# Shaping a minibinder against a thioredoxin family protein

The target, a thioredoxin family protein from Lactobacillaceae: MNVINDKDIIVLGTGCPKCKKLSDNVQKVINDNNLKQSFTYLTDSVLMANLGIMSSPALIIHGNTVSTGKLLTSKEIVKLFQQNNIL

The starting minibinder, 91 residues long: PSLVMRFQLIFVHLSSITSRVNDFIENSKSLSTREKKELLEIFRGILILIFRILKRLAGNSPELQRMVDEQFRARMQDVREAVEEVERANQ

Here is the predicted structure of the unmutated complex.
């Protein structure tokens, strides 16, 4: 299954409060920077386990897991986007 | 599903449950700061007992023992962060 390559940016989680807050922060960074990259929030604990992701939520950029288990601030997300060629 | 996969799935759900319990306590409007910290300490104790069970279930597998230890530290850090947030919000 290669769903993690379907979007430029994915928040993968379990629907928990950290997951929702992270998704909101990612969306805000996208909007504030007028980014054209595709983004989605997925809830799928089996996919997380299959990927070896054991803390929710995960941020996935271009199919690579760049953060797990953290509620990233907008500033932290910007830094990850810069490191991963989105900004 | 393999035994490793079963542990991985449990850890995903423990991460989710920990976030939900922490959030519920942190955002309670009826609890004082002291009461929130007391409930977080009780929850920390419950997590310790859960991980004691998982350590037993991991048996003699060094891989599973390492996973359990890593996840235990991660869940303890989640509770510590919740306590810090409760203290910060009291400012």
């Amino acid at each position: 299954m290669n769903v993690i390559n379907d979007k430029d940016i994915i928040v993968l989680g379990t629907g928990c409060p950290k997951c929702k807050k992270l998704s909101d922060n990612v969306q805000k960074v996208i909007n504030d920077n007028n980014l054209k990259q595709s983004f989605t929030y997925l809830t799928d604990s089996v996919l997380m386990a299959n990927l070896g992701i054991m803390s929710s939520p995960a941020l996935i950029i271009h199919g690579n897991t760049v953060s797990t288990g953290k509620l990233l601030t907008s500033k932290e997300i910007v830094k990850l986007f810069q490191q991963n060629n989105i900004l | 599903p393999s035994l490793v996969m079963r542990f991985q799935l449990i850890f995903v759900h423990l991460s989710s449950i920990t976030s939900r319990v922490n959030d519920f306590i942190e955002n309670s409007k009826s609890l004082s700061t002291r009461e929130k910290k007391e409930l977080l300490e009780i929850f920390r104790g419950i997590l310790i007992l859960i991980f004691r069970i998982l350590k037993r279930l991991a048996g003699n597998s060094p891989e599973l023992q390492r996973m359990v230890d890593e996840q235990f530290r991660a869940r303890m850090q989640d509770v510590r962060e919740a306590v810090e947030e409760v203290e910060r919000a009291n400012q």

The target site includes the stretch from Thr14 to Lys18, a helix spanning Ser45 to Asn50, and a loop carrying Met54, Ser55 and Ser56. The binder meets it with its first and third helices. All structures and binding outcomes here are computed estimates, untested by experiment. Each mutant is built from and compared with the reference, the best design so far.

## Along the binder's first helix

Problem: Binder Leu9 rests against target Val46 and Ala49. Does p.Leu9Asp make the binder less sticky?

Solution: Yes, it is predicted to be far less sticky. No reliable bound arrangement emerges, probably because burying a charge against these nonpolar side chains is costly.

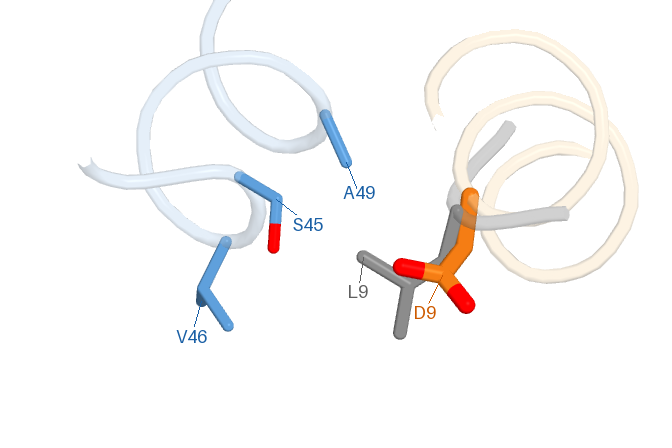
The p.Leu9Asp change, with the old side chain gray, the new one orange, and target Ser45, Val46 and Ala49 blue. Here and below, any dashes link polar atoms that lie close in one sampled model; only those that persist from model to model count as bonds in the text.

Problem: Binder Arg20 hydrogen-bonds to the backbone of target Thr14 and touches Cys16. Would p.Arg20Asn make a stronger or weaker candidate?

Solution: Neither; predicted binding seems equivalent. Asn20 lies against target Pro17 instead, suggesting that the arginine's contacts are replaceable.

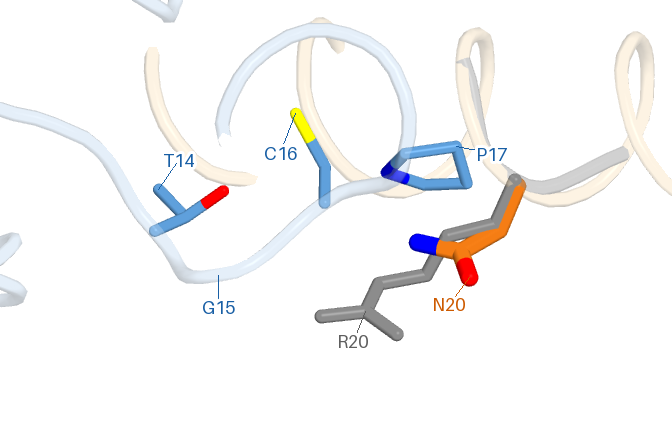
The p.Arg20Asn change beside target Thr14, Gly15, Cys16 and Pro17.

Problem: Binder Arg20 contacts target Thr14 and Cys16, while binder Asp23 touches target Pro17 and forms a salt bridge with Lys21. Do p.Arg20Phe and p.Asp23Thr together damage binding?

Solution: They don't; modelled binding is about level. Both new residues touch target Pro17, and Phe20 also meets Cys16. This packing may offset the lost polar contacts, or those may matter little.

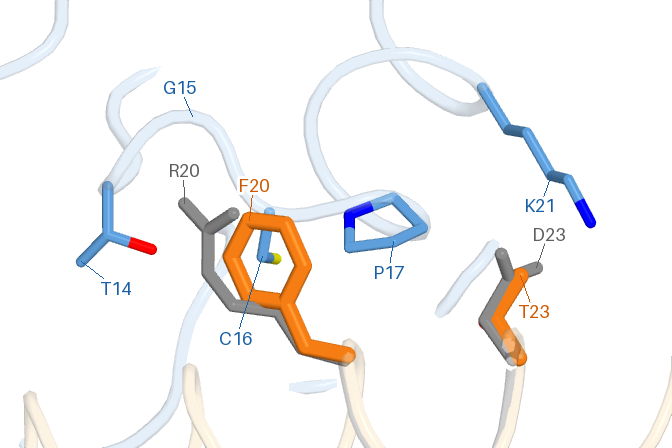
The p.Arg20Phe and p.Asp23Thr changes near target Thr14, Cys16, Pro17 and Lys21.

Problem: Binder Leu9 sits on target Val46 and Ala49. Is the binder improved by p.Leu9Met?

Solution: It appears not; predicted binding worsens. Met9 keeps both contacts and adds target Ser45, so the contacts alone don't explain the decline.

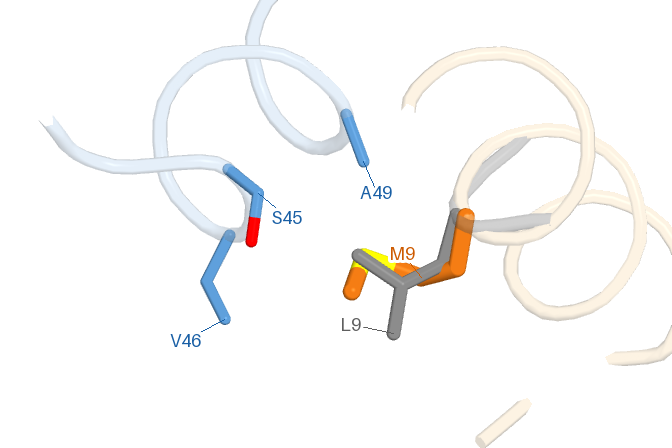
The p.Leu9Met change facing target Ser45, Val46 and Ala49.

## The rim at target Lys18

Problem: Glu81, on the binder's third helix, only grazes target Lys18. Does p.Glu81Ala make the binder less sticky?

Solution: Yes, it is expected to be less sticky. Ala81 has no lasting target contact, and binder Ser19 loses its hydrogen bond to the Lys18 backbone. The glutamate may attract the lysine even without close contact.

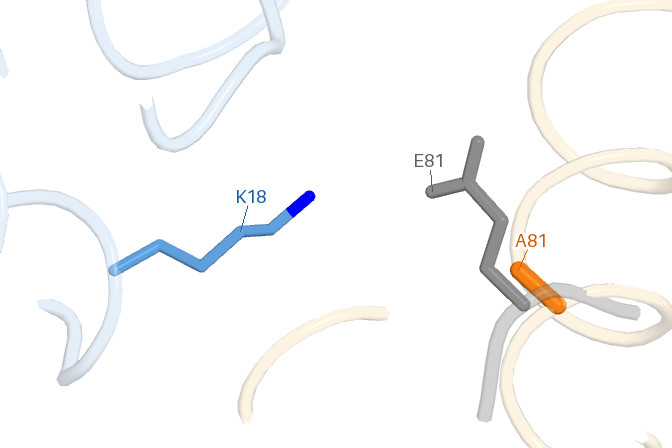
The p.Glu81Ala change near target Lys18.

## The target's Ala49 helix and adjoining loop

Problem: Binder Leu9 reaches target Val46 and Ala49. Would p.Leu9Val give a stronger or weaker candidate?

Solution: Far weaker, the prediction suggests. Val9 merely brushes Ala49. Although nonpolar, valine is probably too short to fill the space.

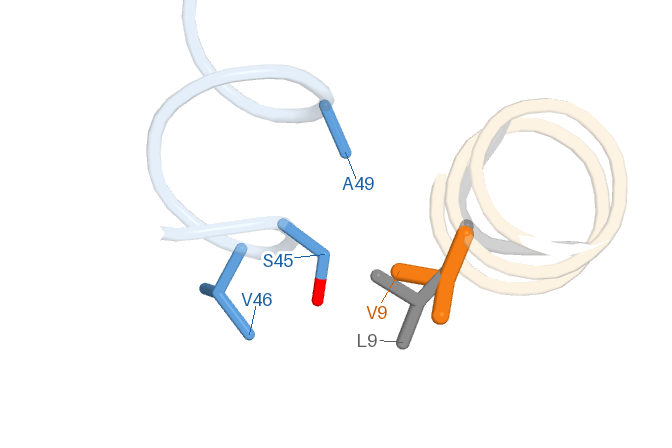
The p.Leu9Val change opposite target Ser45, Val46 and Ala49.

Problem: Binder Leu9 contacts target Val46 and Ala49, and binder Asp23 contacts target Pro17 and Lys21. Does combining p.Leu9Val with p.Asp23Arg damage binding?

Solution: It does; computed binding suffers greatly, and the binder finds no dependable placement. The valine alone is already a large setback, so the arginine's share is unclear.

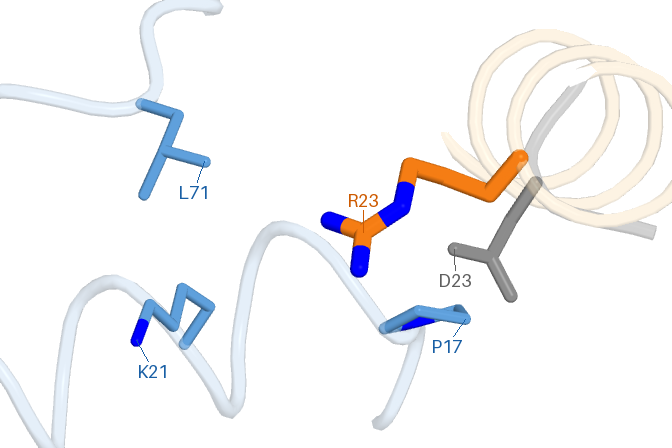
The p.Asp23Arg change with target Pro17, Lys21 and Leu71.

Problem: Binder Ser15 touches target Ser55 and hydrogen-bonds to the Ser56 backbone, while binder Gln71 leans on target Met54. Is the binder improved by p.Ser15Ala with p.Gln71Ala?

Solution: It appears not; predicted binding worsens sharply, with no convincing complex. Removing the hydroxyl and shortening the glutamine probably undermines support for this loop, though their effects can't be separated.

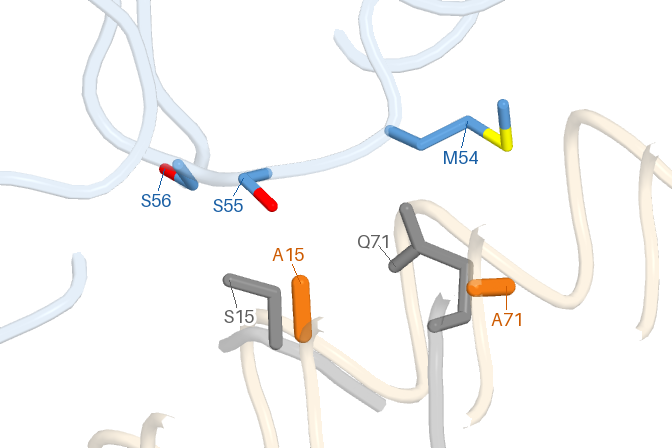
The p.Ser15Ala and p.Gln71Ala changes around target Met54, Ser55 and Ser56.

Problem: Binder Leu9 covers target Val46 and Ala49. With p.Leu9Arg, does the binder become less sticky?

Solution: Yes, less sticky in the model. Arg9 retains only Ala49, which binder Val12 now also touches. Farther along, binder Ser19 loses its bond to target Lys18, and binder Arg20 its packing against target Cys16. Arginine's hydrocarbon stem may partly imitate leucine, while its charged tip suits the patch poorly.

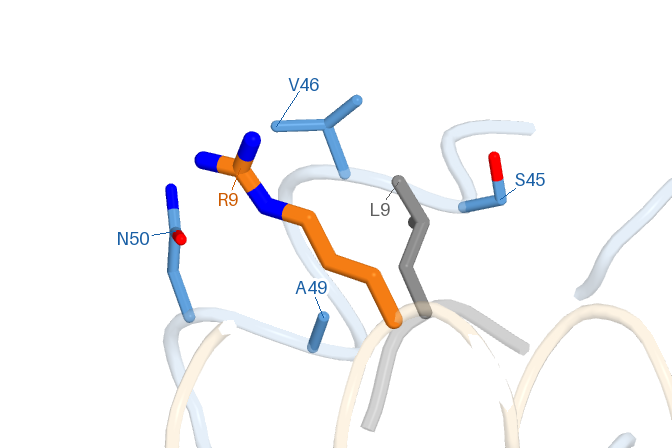
The p.Leu9Arg change beside target Ser45, Val46, Ala49 and Asn50.

Problem: Binder Met5 lies against target Ala49 and Asn50. Would p.Met5Phe make a stronger or weaker candidate?

Solution: Stronger, by prediction, and this mutant replaces the starting design as the reference. Phe5 touches the same residues, so the reason is uncertain; a rigid ring may cover them better than a flexible chain.

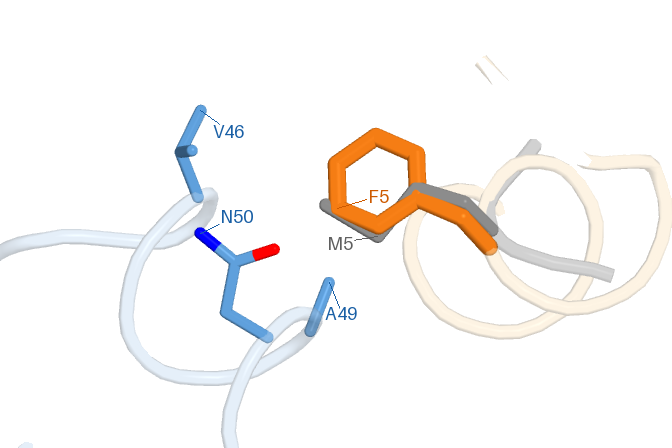
The p.Met5Phe change with target Val46, Ala49 and Asn50.

## Around target Cys16

Problem: Binder Ser19 touches target Cys16 and hydrogen-bonds to the Lys18 backbone. Does p.Ser19Ile damage binding?

Solution: It doesn't; predicted binding holds about steady, and the reference stays. Ile19 nestles against target Cys16, Lys18 and Ser56 without that bond. Binder Arg20 also loses a bond to the target Gly15 backbone, and binder Asp78 its salt bridge with Lys18. Added packing may balance these losses.

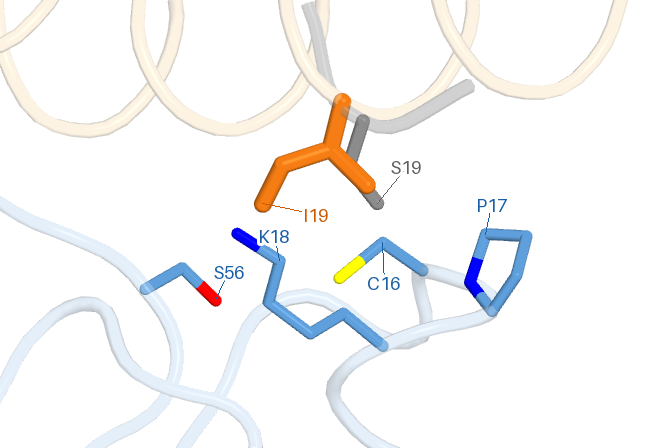
The p.Ser19Ile change among target Cys16, Pro17, Lys18 and Ser56.

Problem: Binder Ser19 and Arg20 both touch target Cys16 and bond to the target backbone, the serine at Lys18 and the arginine at Thr14 and Gly15. Is the binder improved by p.Ser19Asn with p.Arg20Ser?

Solution: It appears so, by a large predicted margin, and both changes enter the reference. Asn19 touches target Cys16 and Lys18 and hydrogen-bonds to Lys18 and the Ser56 backbone, while Ser20 only skims target Cys16 and Pro17. An amide can both donate and accept hydrogen bonds, which may suit this spot, but neither change is tested alone.

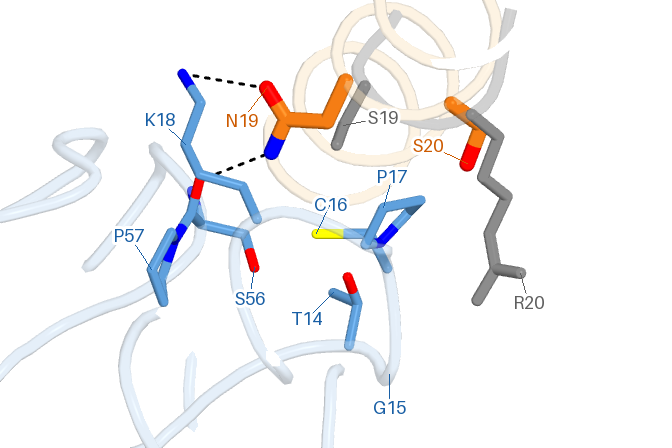
The p.Ser19Asn and p.Arg20Ser changes near target Thr14 through Lys18, Ser56 and Pro57.

## Along the target's Met54 loop

Problem: Binder Gln8 rests on target Ala49 and Met54. Does p.Gln8Arg make the binder less sticky?

Solution: No, it is predicted to become stickier, and Arg8 joins the reference. It keeps both contacts, reaches target Gly52 and hydrogen-bonds to the Ala49 backbone. Binder Phe5 gains target Val46, while binder Val12 leaves Ala49. Broader coverage of the loop may explain the gain.

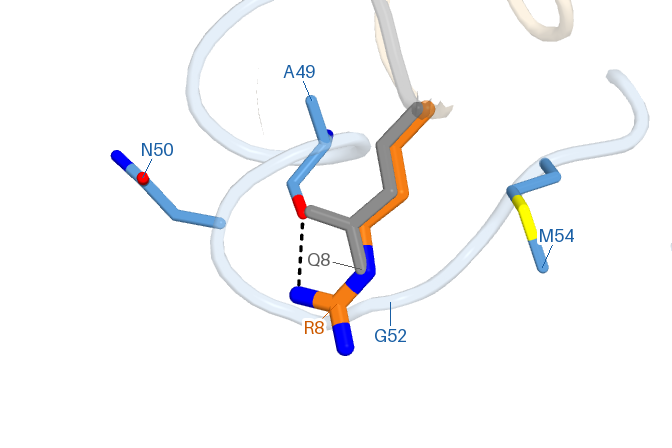
The p.Gln8Arg change beside target Ala49, Asn50, Gly52 and Met54.

Problem: Binder Val12 sits among target Ser45, Met48 and Met54. Would p.Val12Ile give a stronger or weaker candidate?

Solution: Neither; it seems equivalent in the model, so valine stays. Ile12 trades target Ser45 for Ala49 and Ile53, and binder Phe5 loses target Val46. The extra carbon apparently just redistributes the packing.

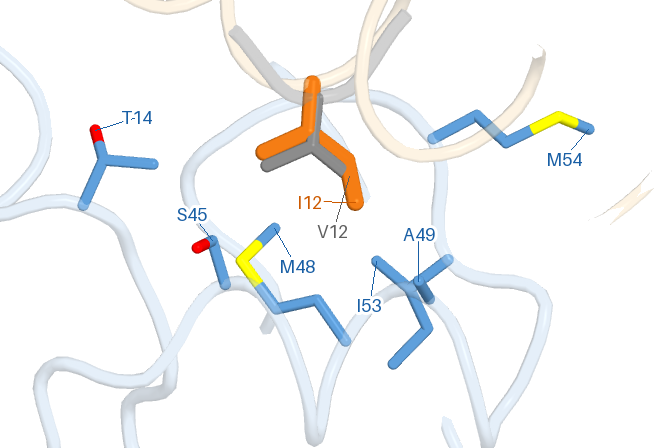
The p.Val12Ile change among target Ser45, Met48, Ala49, Ile53 and Met54.

Problem: Binder Asn19 touches target Cys16 and bonds to Lys18 and the Ser56 backbone. Does p.Asn19Arg damage binding?

Solution: It does; modelled binding suffers badly. Arg19 still touches Lys18 but bonds to the target Gly69 backbone instead. Binder Asp23 loses target Pro17, and binder Asp78 its salt bridge. A long, positive side chain probably crowds this spot and repels the lysine.

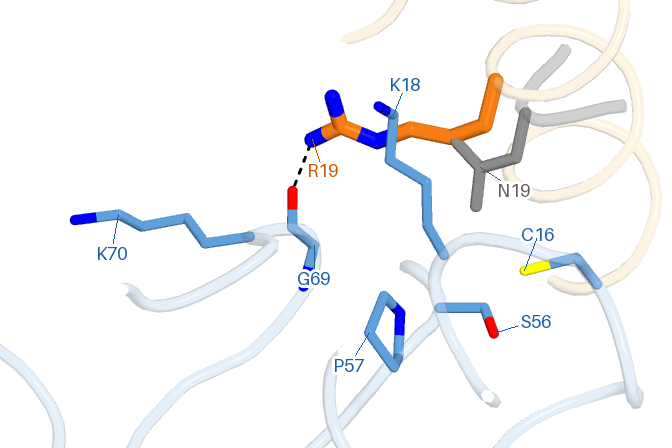
The p.Asn19Arg change near target Cys16, Lys18, Ser56 and Gly69.

Problem: Binder Arg8 covers target Ala49, Gly52 and Met54 and bonds to the Ala49 backbone. Is the binder improved by p.Arg8Ile?

Solution: It appears not; predicted binding hardly changes, and arginine stays. Ile8 covers the same residues without the bond, and binder Phe5 loses target Val46. This suggests that packing matters more here than charge or hydrogen bonding.

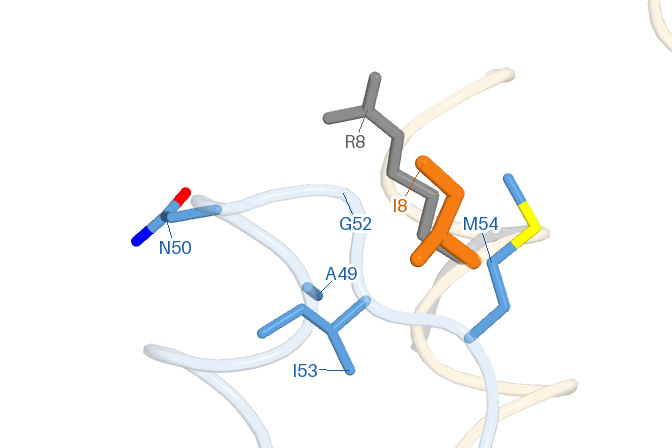
The p.Arg8Ile change facing target Ala49, Gly52 and Met54.

Problem: Binder Arg75 hydrogen-bonds to target Ser55 from the third helix. With p.Arg75Gln, does the binder become less sticky?

Solution: Yes, it is computed to be less sticky. Gln75 scarcely reaches Ser55, probably because it is shorter. Binder Gln71 picks up a bond to that serine, apparently without making up the loss.

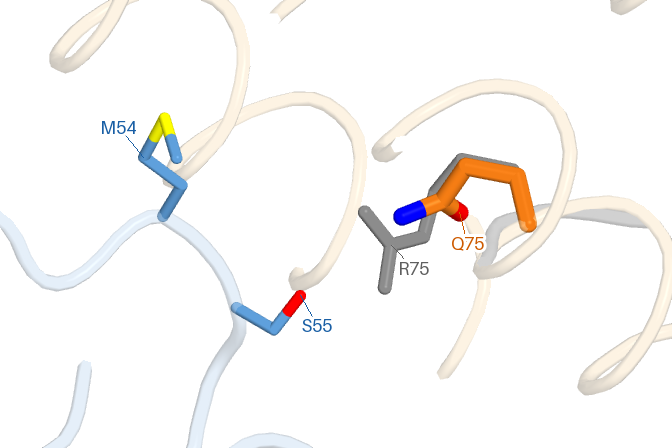
The p.Arg75Gln change beside target Met54 and Ser55.

## The whole interface

The best design carries p.Met5Phe, p.Gln8Arg, p.Ser19Asn and p.Arg20Ser. It is predicted to bind far better than the starting design, with a confidently modelled interface.

Its sequence: PSLVFRFRLIFVHLSSITNSVNDFIENSKSLSTREKKELLEIFRGILILIFRILKRLAGNSPELQRMVDEQFRARMQDVREAVEEVERANQ

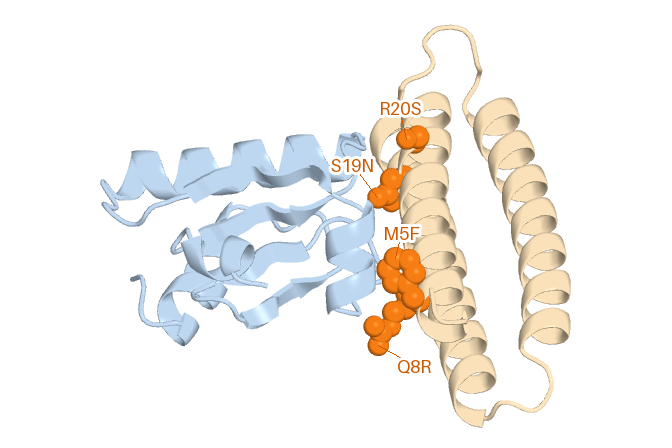
The final complex, with the target pale blue, the binder pale orange, and side chains that differ from the start as orange spheres.

Against the target's Ala49 helix and Met54, the predictions favor well-fitted packing: phenylalanine at binder position 5, arginine or isoleucine at 8, leucine at 9, and valine or isoleucine at 12. Binder Phe11 and Met67 also touch Met54 but are never varied.

Around target Lys18, Ser55 and Ser56, they favor a polar network from the binder: Asn19 (introduced with Ser20), Ser15 and Gln71 (tested only together), the long Arg75, and the acidic Glu81 near the Asp78 salt bridge. Binder position 20 appears tolerant.

The predictions argue against shortening or charging binder Leu9, or even swapping it for methionine. They also disfavor arginine at 19, trimming Ser15 and Gln71 together, shortening Arg75, and removing the acid at 81.